# A nanobody interface with a DUF1364 domain-containing protein

The target is a small DUF1364 domain-containing protein. The site addressed here combines an acidic loop, a helix with a charged loop just beyond it, and a further helical stretch toward the C-terminus.

Target sequence: MSHYRNEKLRRAVASLPCQAEDCGIEGQTQASHSNQLRDGKGMGIKAHDYRLAALCVACHQQIDQGRDLSRSERQERWDEAHRRTIGLLFERGLVVVK

Starting nanobody (VHH): QLQLVESGGGLVQPGGSLRLSCEASGFTVRRSNMYWYRQAPGKQRELVAFIYPGDITGYADSVKGRFTISRDNAKNTVYLQMNSLRPEDTAIYYCAKHRRSGYTLIDYWGKGTPVTVSS

Predicted complex (target, then binder):
């Protein structure tokens, strides 16, 4: 299975404000890939580019390694940020269906 | 209902120290992104520091090395230790929490605690 890669999509995601729960910091967002195997994540291989969340550095770090949250809580936070990211990409017209 | 109550502000000389407290109710600090902002007279409110679950912290450049944000999860309280205070640190200091409703960020602020740094 070939991985979906799309640099324009990654740049569009990085242009959004951070979509993490209870974070409103803008201007320093990264396009954060899923860490889930079902999304194409493997050893040394990033997930598909359609599984991205707009996250600032601090929120990305919290999701990857925050000790006050379980792994399952961190996954849910990423998933919610991803859902908001996808919605916002369409609402702002950065992604359209032809 | 969400509430934030700041305390610990006051009058202090340049070079002095103050410790601000923010007692939260209606949500758990341990699981929350928490923020300190300040607003000087005639200026916009600005971010001072944040603390996230896992004790991930950040600071405005103007306060790095002088201010330390921390929390006591058992007391549901966030602190801001302010050292080497300068006259430009004079402001009302606010504890804050944000919450998303859809794509909209909703802000919760305390009443603020005034800090004056003056000779």
């Amino acid at each position: 299975m070939s991985h979906y890669r799309n640099e324009k999509l990654r740049r569009a995601v990085a242009s959004l404000p951070c979509q993490a729960e209870d974070c409103g910091i803008e201007g320093q967002t990264q396009a954060s890939h899923s860490n889930q195997l079902r999304d194409g994540k493997g050893m040394g291989i990033k997930a598909h580019d359609y599984r991205l969340a707009a996250l600032c550095v601090a929120c990305h770090q919290q999701i990857d390694q925050g000790r006050d949250l379980s792994r399952s809580e961190r996954q849910e936070r990423w998933d919610e940020a991803h859902r908001r990211t996808i919605g916002l990409l369409f609402e702002r017209g950065l992604v359209v269906v032809k | 209902q969400l509430q934030l109550v700041e305390s610990g502000g006051g009058l202090v000389q340049p070079g002095g120290s103050l410790r601000l407290s923010c007692e939260a109710s209606g949500f758990t600090v341990r699981r929350s992104n928490m923020y300190w902002y300040r607003q000087a007279p005639g200026k916009q409110r600005e971010l001072v520091a944040f603390i996230y679950p896992g004790d991930i912290t950040g600071y405005a450049d103007s306060v790095k090395g002088r201010f330390t944000i921390s929390r006591d999860n058992a007391k549901n309280t966030v602190y801001l230790q302010m050292n080497s205070l300068r006259p430009e640190d004079t402001a009302i200091y606010y504890c804050a929490k944000h919450r998303r409703s859809g794509y909209t960020l909703i802000d919760y602020w305390g009443k603020g605690t005034p800090v004056t740094v003056s000779s």

All structures and outcomes below are computed from a structural model, and none has been verified by experiment. Numbering is sequential along each chain and follows no antibody scheme.

In the starting design, binder N33, Y35, K97 and R100 make polar contacts with the target's acidic loop around D22. CDR2 lies along target A58 to Q62 and reaches R67 and D68, while binder Y103 rests against target R84, G87 and E91. Each mutant is made from, and compared with, the baseline, meaning the best design so far.

## The CDR2 and CDR3 contact surfaces

The mutant combining I56H in CDR2 with G102V and Y103L in CDR3 is far inferior by the score. In the baseline, I56 lies against target A58, Q61 and Q62, G102 grazes target R84, and Y103 covers the helix beside it. The mutant cannot be placed reliably, so a cost from losing the aromatic ring or crowding the glycine position is only conjecture.

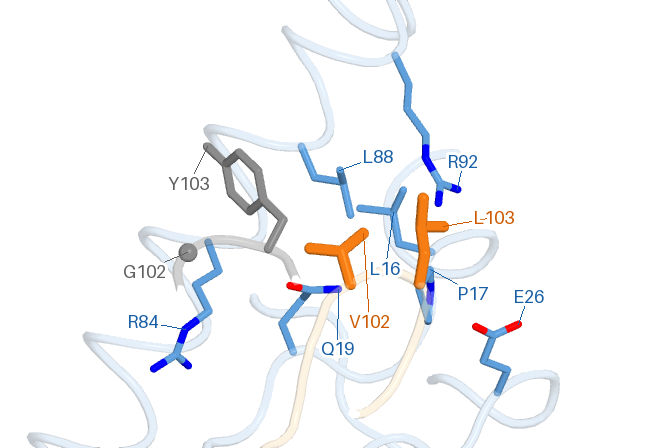
Y103L and G102V overlaid on the baseline pose near target Q19, R84 and L88, with old side chains gray, new ones orange and target residues blue. These views use one predicted model apiece and draw its polar contacts as dashes; only those that persist from model to model count as bonds in the text.

P53T, I56Q and R100Y together give a predicted loss. Baseline P53 and I56 offer nonpolar surface around target Q62, and R100 hydrogen-bonds to the backbone of target C18, A20 and C23. Tyrosine probably cannot reproduce arginine's spread of hydrogen-bond donors, but the mutant's pose is uncertain and the more polar CDR2 may also contribute.

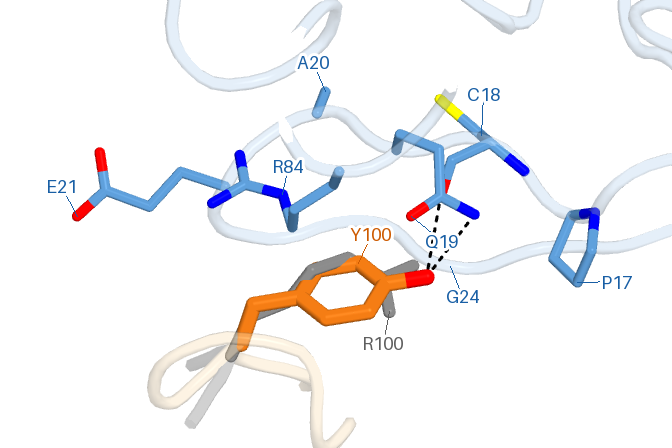
R100Y beside target C18, A20, E21 and R84.

Pairing P53L in CDR2 with R99K in CDR3 gives a predicted gain. L53 keeps proline's contact with target L69 and adds a backbone hydrogen bond to target Q62, plausibly because leucine has the amide hydrogen that proline lacks. Binder G54 now pairs backbone to backbone with target R67, although CDR1 loses hydrogen bonds to target D68 and R77. Position 99 remains peripheral, which points to L53 without isolating it. Both replacements enter the baseline.

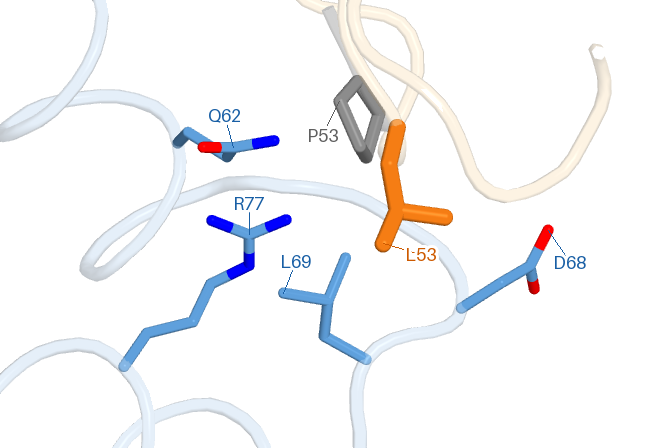
P53L among target Q62, D68, L69 and R77.

With Y52I and K99E, predicted binding is much weaker. Isoleucine meets the same target residues as tyrosine, A58, C59 and Q62, but binder N33 loses its hydrogen bond to Q62 and binder Y35 loses its packing against target C23 and G24. The ring may support these neighbors, and E99 also brings a negative charge near target E21.

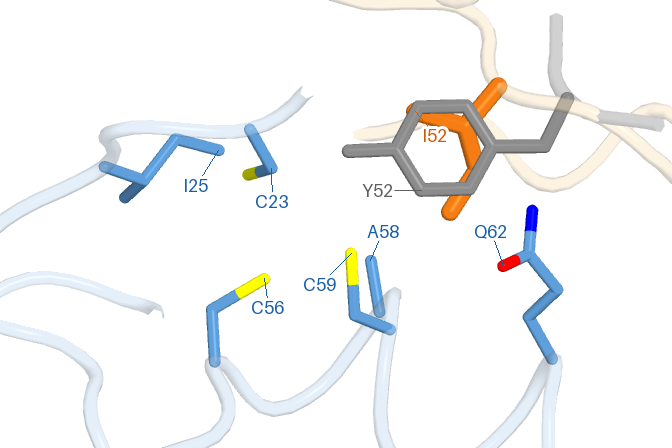
Y52I facing target I25, A58, C59 and Q62.

## The acidic loop and the adjoining helix

The CDR1 replacements N33H and Y35R are computed to be strongly unfavorable. Baseline N33 hydrogen-bonds to target D22 and Q62, bridging loop and helix, while Y35 bonds to the backbone of target D22 and G24. No dependable pose emerges for the mutant. A bulkier histidine and a flexible arginine may fit this close polar network poorly.

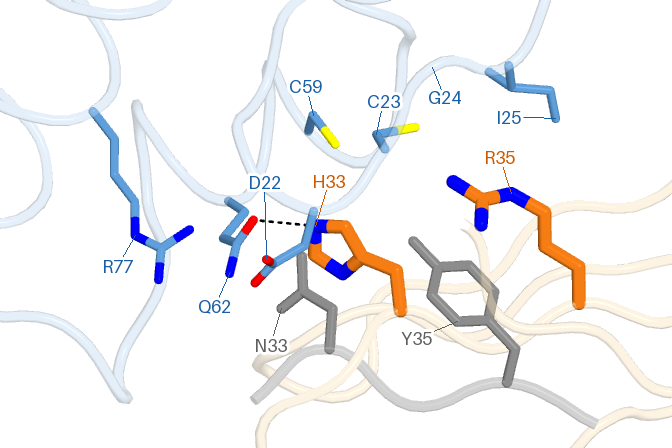
N33H and Y35R near target D22, G24, I25 and Q62.

The mutant carrying G58N in CDR2 and H98R in CDR3 is inferior by the score. Position 58 goes from no stable contact to a marginal one with target Q28. H98 sits against target C23 and G24, whereas arginine only skims that loop, and binder Y35 loses its hold on the same residues. A looser fit at the acidic loop is the likely cost.

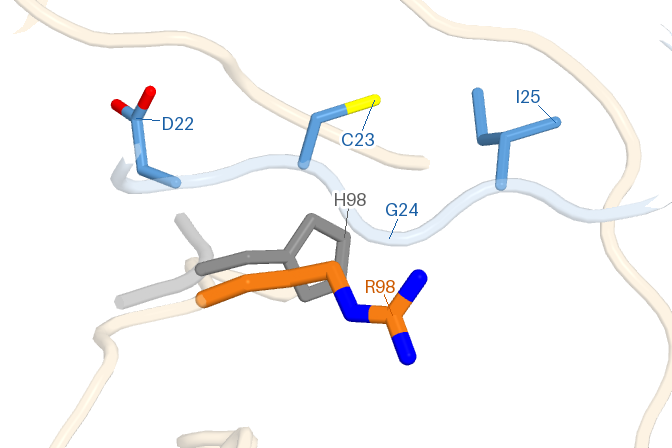
H98R alongside target D22, C23, G24 and I25.

Combining R31L, Y52F and H98R produces a large predicted loss. Leucine removes the CDR1 salt bridge to target E73, while F52 stays on target A58 and C59 and exchanges Q62 for C23. Binder Y35 sheds the same contacts as in the preceding mutant, suggesting that the shared H98R disturbs it, though the loss cannot be assigned to any single replacement.

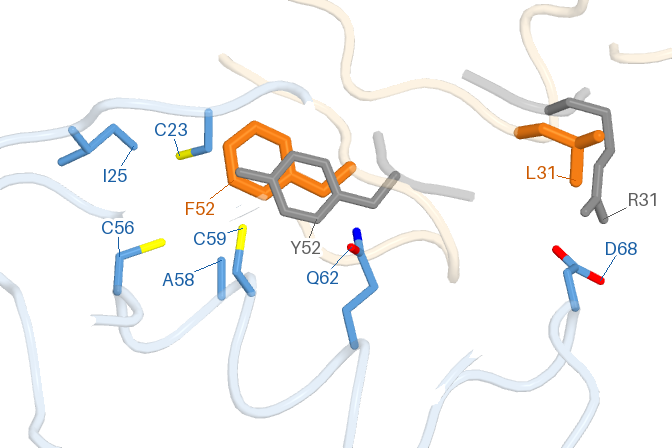
Y52F and R31L with target C23, A58, C59 and D68.

Y35L, I56T and R100N make predicted binding far weaker. Each shortens an interface side chain: baseline Y35 and R100 reach the backbone of the acidic loop, and I56 lies against target Q61, Q62 and G66. The new residues may fall short of these partners, but the modelled complex is too uncertain to show it.

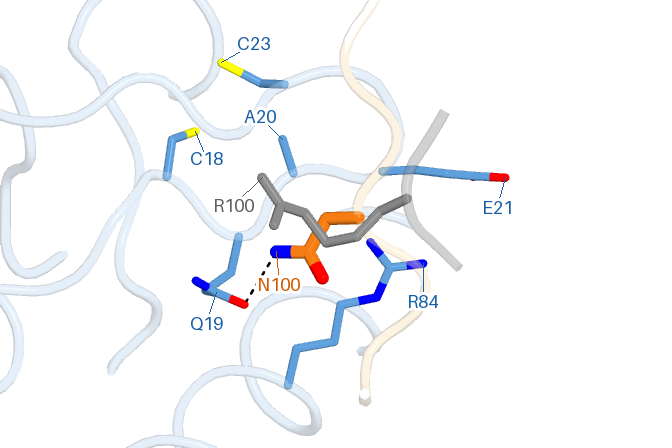
R100N near target C18, A20, E21 and R84.

A mutant with N33D, Y52I and L53V is far inferior by the score. D33 lacks asparagine's hydrogen bonds to target D22 and Q62 and sets a carboxylate near D22, where repulsion is plausible. I52 preserves the helix contacts, and V53 keeps the backbone bond to target Q62 but no longer reaches L69. Binder Y35 also loses its bond to target D22.

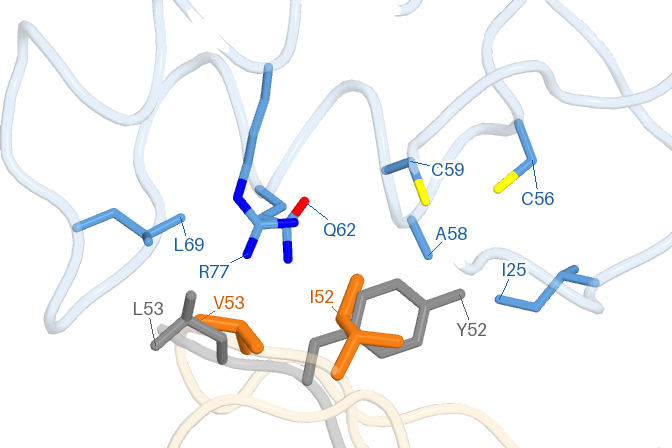
Y52I and L53V with target A58, C59, Q62 and L69.

R31A, Y35R and G54K are computed to be highly unfavorable. They remove the side chains that pair with target E73 and bond to target D22 and G24, and they add a long lysine where the binder backbone meets target R67. The model finds no trustworthy arrangement, so the separate effects remain unresolved.

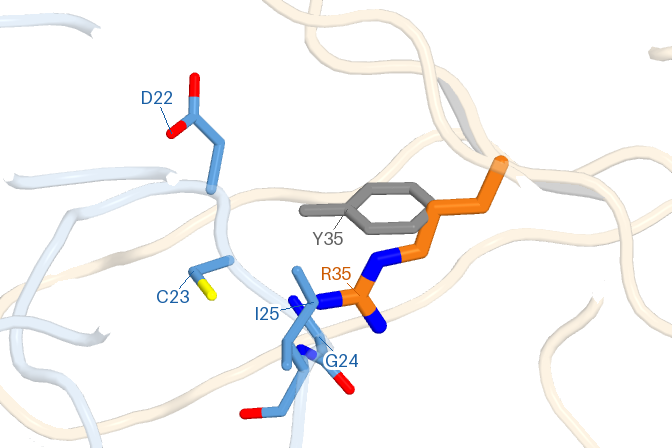
Y35R overlaid on the baseline pose beside target D22, C23, G24 and I25.

## The aromatic patch and the CDR3 loop

Within CDR2, F50E, Y52K and G54H bring a large predicted loss. Baseline F50 and Y52 cover a nonpolar patch formed by target I25, A58 and C59, and G54 lies close to target R67. Burying charges on that patch would be expected to cost hydration without providing partners, although the mutant's own contacts cannot be established.

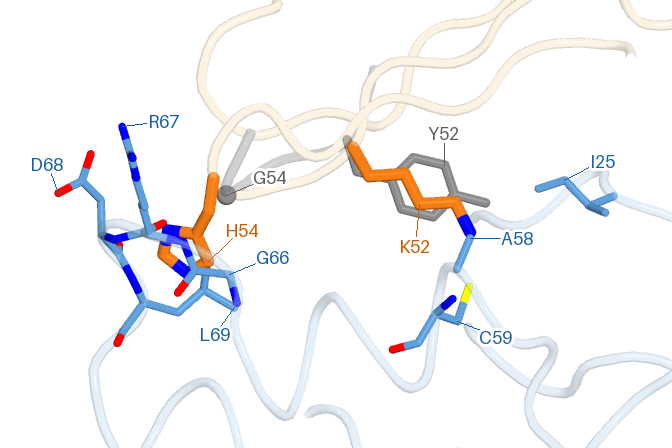
Y52K and G54H overlaid on the baseline pose near target I25, A58, C59 and R67.

Predicted binding is much weaker with Y52W, Y103S and L105S. In the baseline, Y52 fits against target A58, C59 and Q62, Y103 spans target R84, G87, L88 and E91, and L105 touches target C23. Tryptophan may be too large and the serines too small, an inference for which no reliable pose is available.

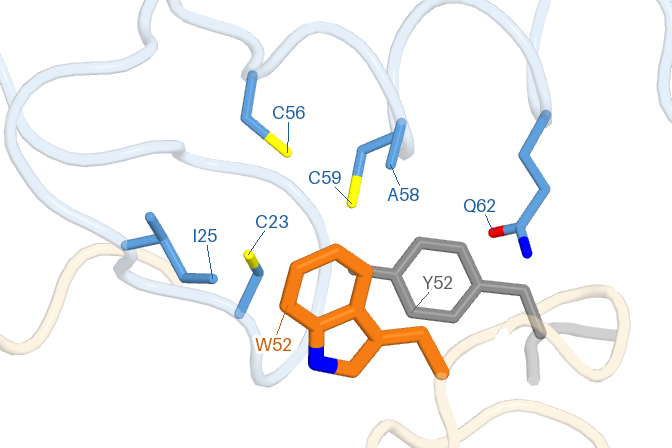
Y52W among target C23, I25, A58, C59 and Q62.

The adjacent replacements Y52F and L53Y are computed to be favorable. F52 retains tyrosine's contacts and adds target I25, consistent with a ring of similar size but lower polarity suiting the patch. Y53 keeps the backbone bond to target Q62 and the contact with L69, and gains a hydrogen bond to target R77. Either could account for the gain, and both are carried forward.

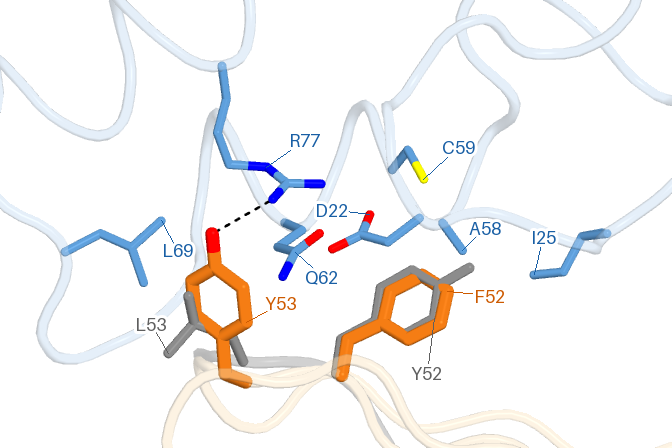
Y52F and L53Y with target I25, Q62, L69 and R77.

The mutant with Y53L, R100K and D107S is superior by the score. Returning to leucine gives up target R77 and L69 but preserves the backbone bond to Q62. In this baseline the R100 side chain bonds to the backbone of target C18, whereas K100 also reaches A20 and C23, perhaps because its compact ammonium group fits among the carbonyls. Binder G102 and Y103 gain hydrogen bonds to target R84. Position 107 has no lasting contact before or after, so contacts do not explain any part it plays. All three replacements join the baseline.

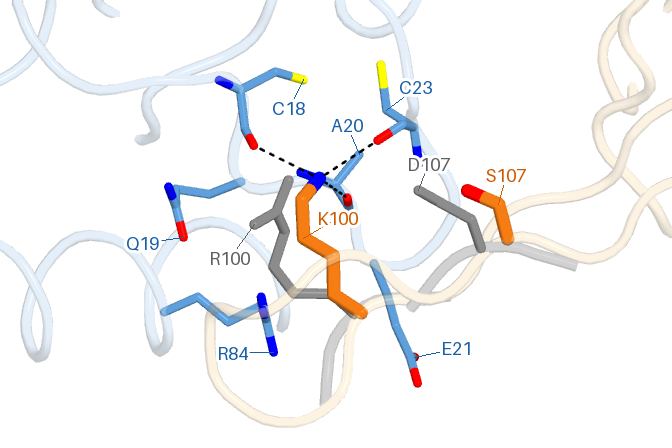
R100K and D107S with target C18, A20, E21, C23 and R84.

## CDR1 and its neighbors across the site

Y35F and I56L give a large predicted loss. Without the hydroxyl, F35 cannot bond to the backbone of target D22 and G24 and instead rests on C23 and I25. L56 keeps target Q61 but shifts from Q62 and G66 to A58, and binder R31 and N33 lose their links to target E73 and Q62, respectively. Both replacements are chemically conservative, which suggests that the hydroxyl, the isoleucine's branching or both are closely matched to the site.

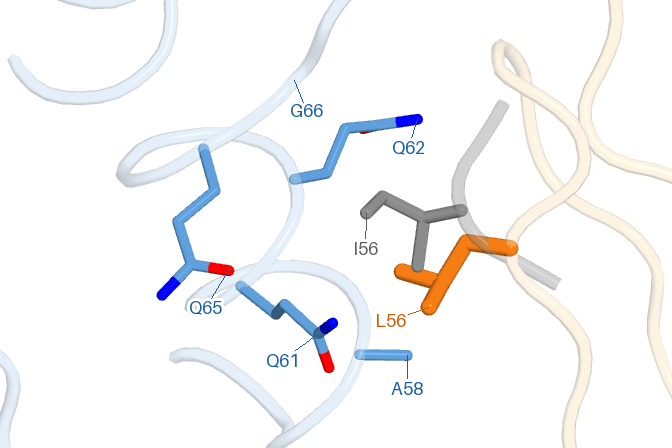
I56L beside target A58, Q61, Q62 and G66.

R30P, R31Y and G54P leave the design far inferior by the score. Position 30 stays clear of the target, and Y31 forfeits the salt bridge to target E73. P54 touches target D68 but loses glycine's backbone bond to R67, as expected of a residue with no amide hydrogen. Binder F52 and I56 also lose contacts, hinting at a wider distortion of CDR2.

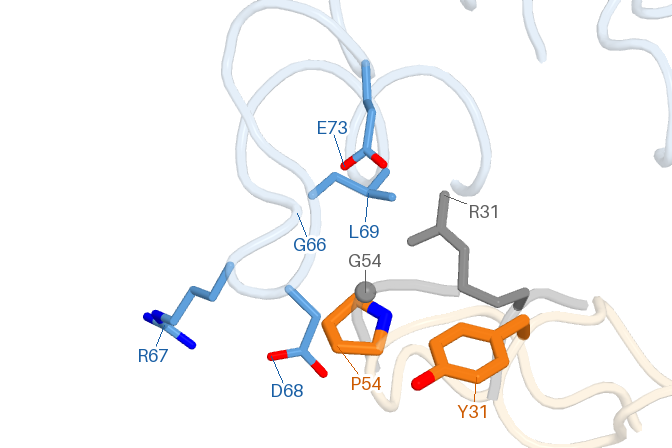
G54P and R31Y near target R67, D68 and E73.

With Y35W, F50P and F52L, predicted binding is far weaker. The baseline uses Y35 to bond to the acidic loop and both phenylalanines to cover target I25 and A58. The mutant has no well-defined placement. It lacks the hydroxyl and both phenyl rings, and proline may also disrupt the strand at position 50.

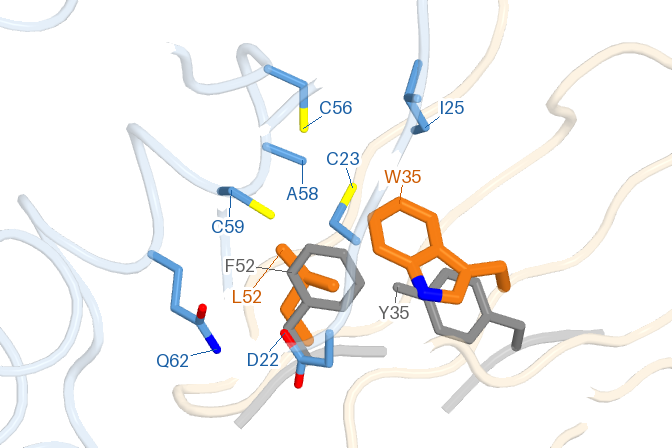
F52L and Y35W with target D22, I25, A58 and C59.

R31K and K99R leave the score essentially unchanged. K31 does not maintain the salt bridge to target E73, and R99, like lysine, only brushes the acidic loop. The salt bridge therefore seems dispensable, unless the two replacements offset each other. Neither is retained.

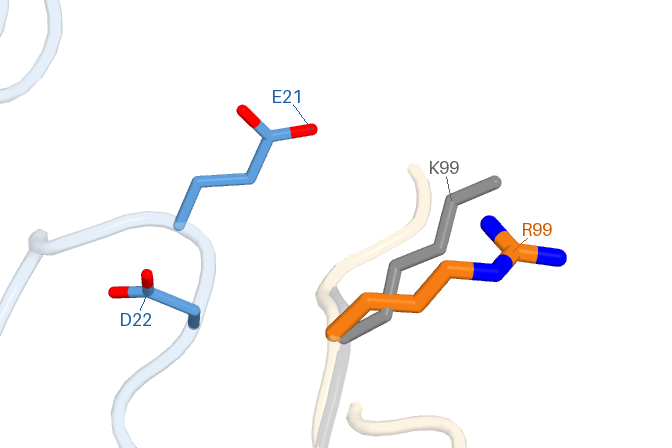
K99R next to target E21 and D22.

## What the target wants from a binder

The best design overall carries Y52F, P53L, R99K, R100K and D107S. It is far superior to the starting nanobody by the score, and its interface is predicted with confidence.

Final sequence: QLQLVESGGGLVQPGGSLRLSCEASGFTVRRSNMYWYRQAPGKQRELVAFIFLGDITGYADSVKGRFTISRDNAKNTVYLQMNSLRPEDTAIYYCAKHKKSGYTLISYWGKGTPVTVSS

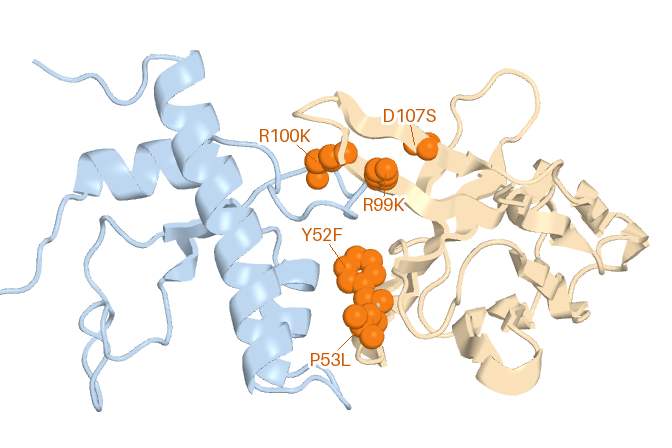
The final complex, with the target pale blue, the binder pale orange and side chains that differ from the start as orange spheres.

Because every mutant combines replacements, the preferences of individual positions are inferred. At the acidic loop, the predictions favor well-placed hydrogen-bond donors on the binder: asparagine at 33, tyrosine at 35 and a basic residue at 100, with lysine in the best design. Histidine at 98 appears to suit Y35 better than arginine does.

Over target I25, A58 and C59, they favor phenylalanine at binder position 50 and phenylalanine or tyrosine at 52. The rest of CDR2 does best with leucine or tyrosine at 53, whose backbone bonds to target Q62, glycine at 54 against target R67, and isoleucine at 56. Tyrosine at 103 covers target R84 and L88, while the peripheral binder positions 31 and 99 appear to accept either lysine or arginine.

The predictions disfavor new acidic residues near target E21 and D22, charges on the nonpolar patch, and aliphatic or oversized residues at binder position 52. They also argue against replacing binder Y35, G54 or I56, since every mutant that alters any of them is computed to be unfavorable.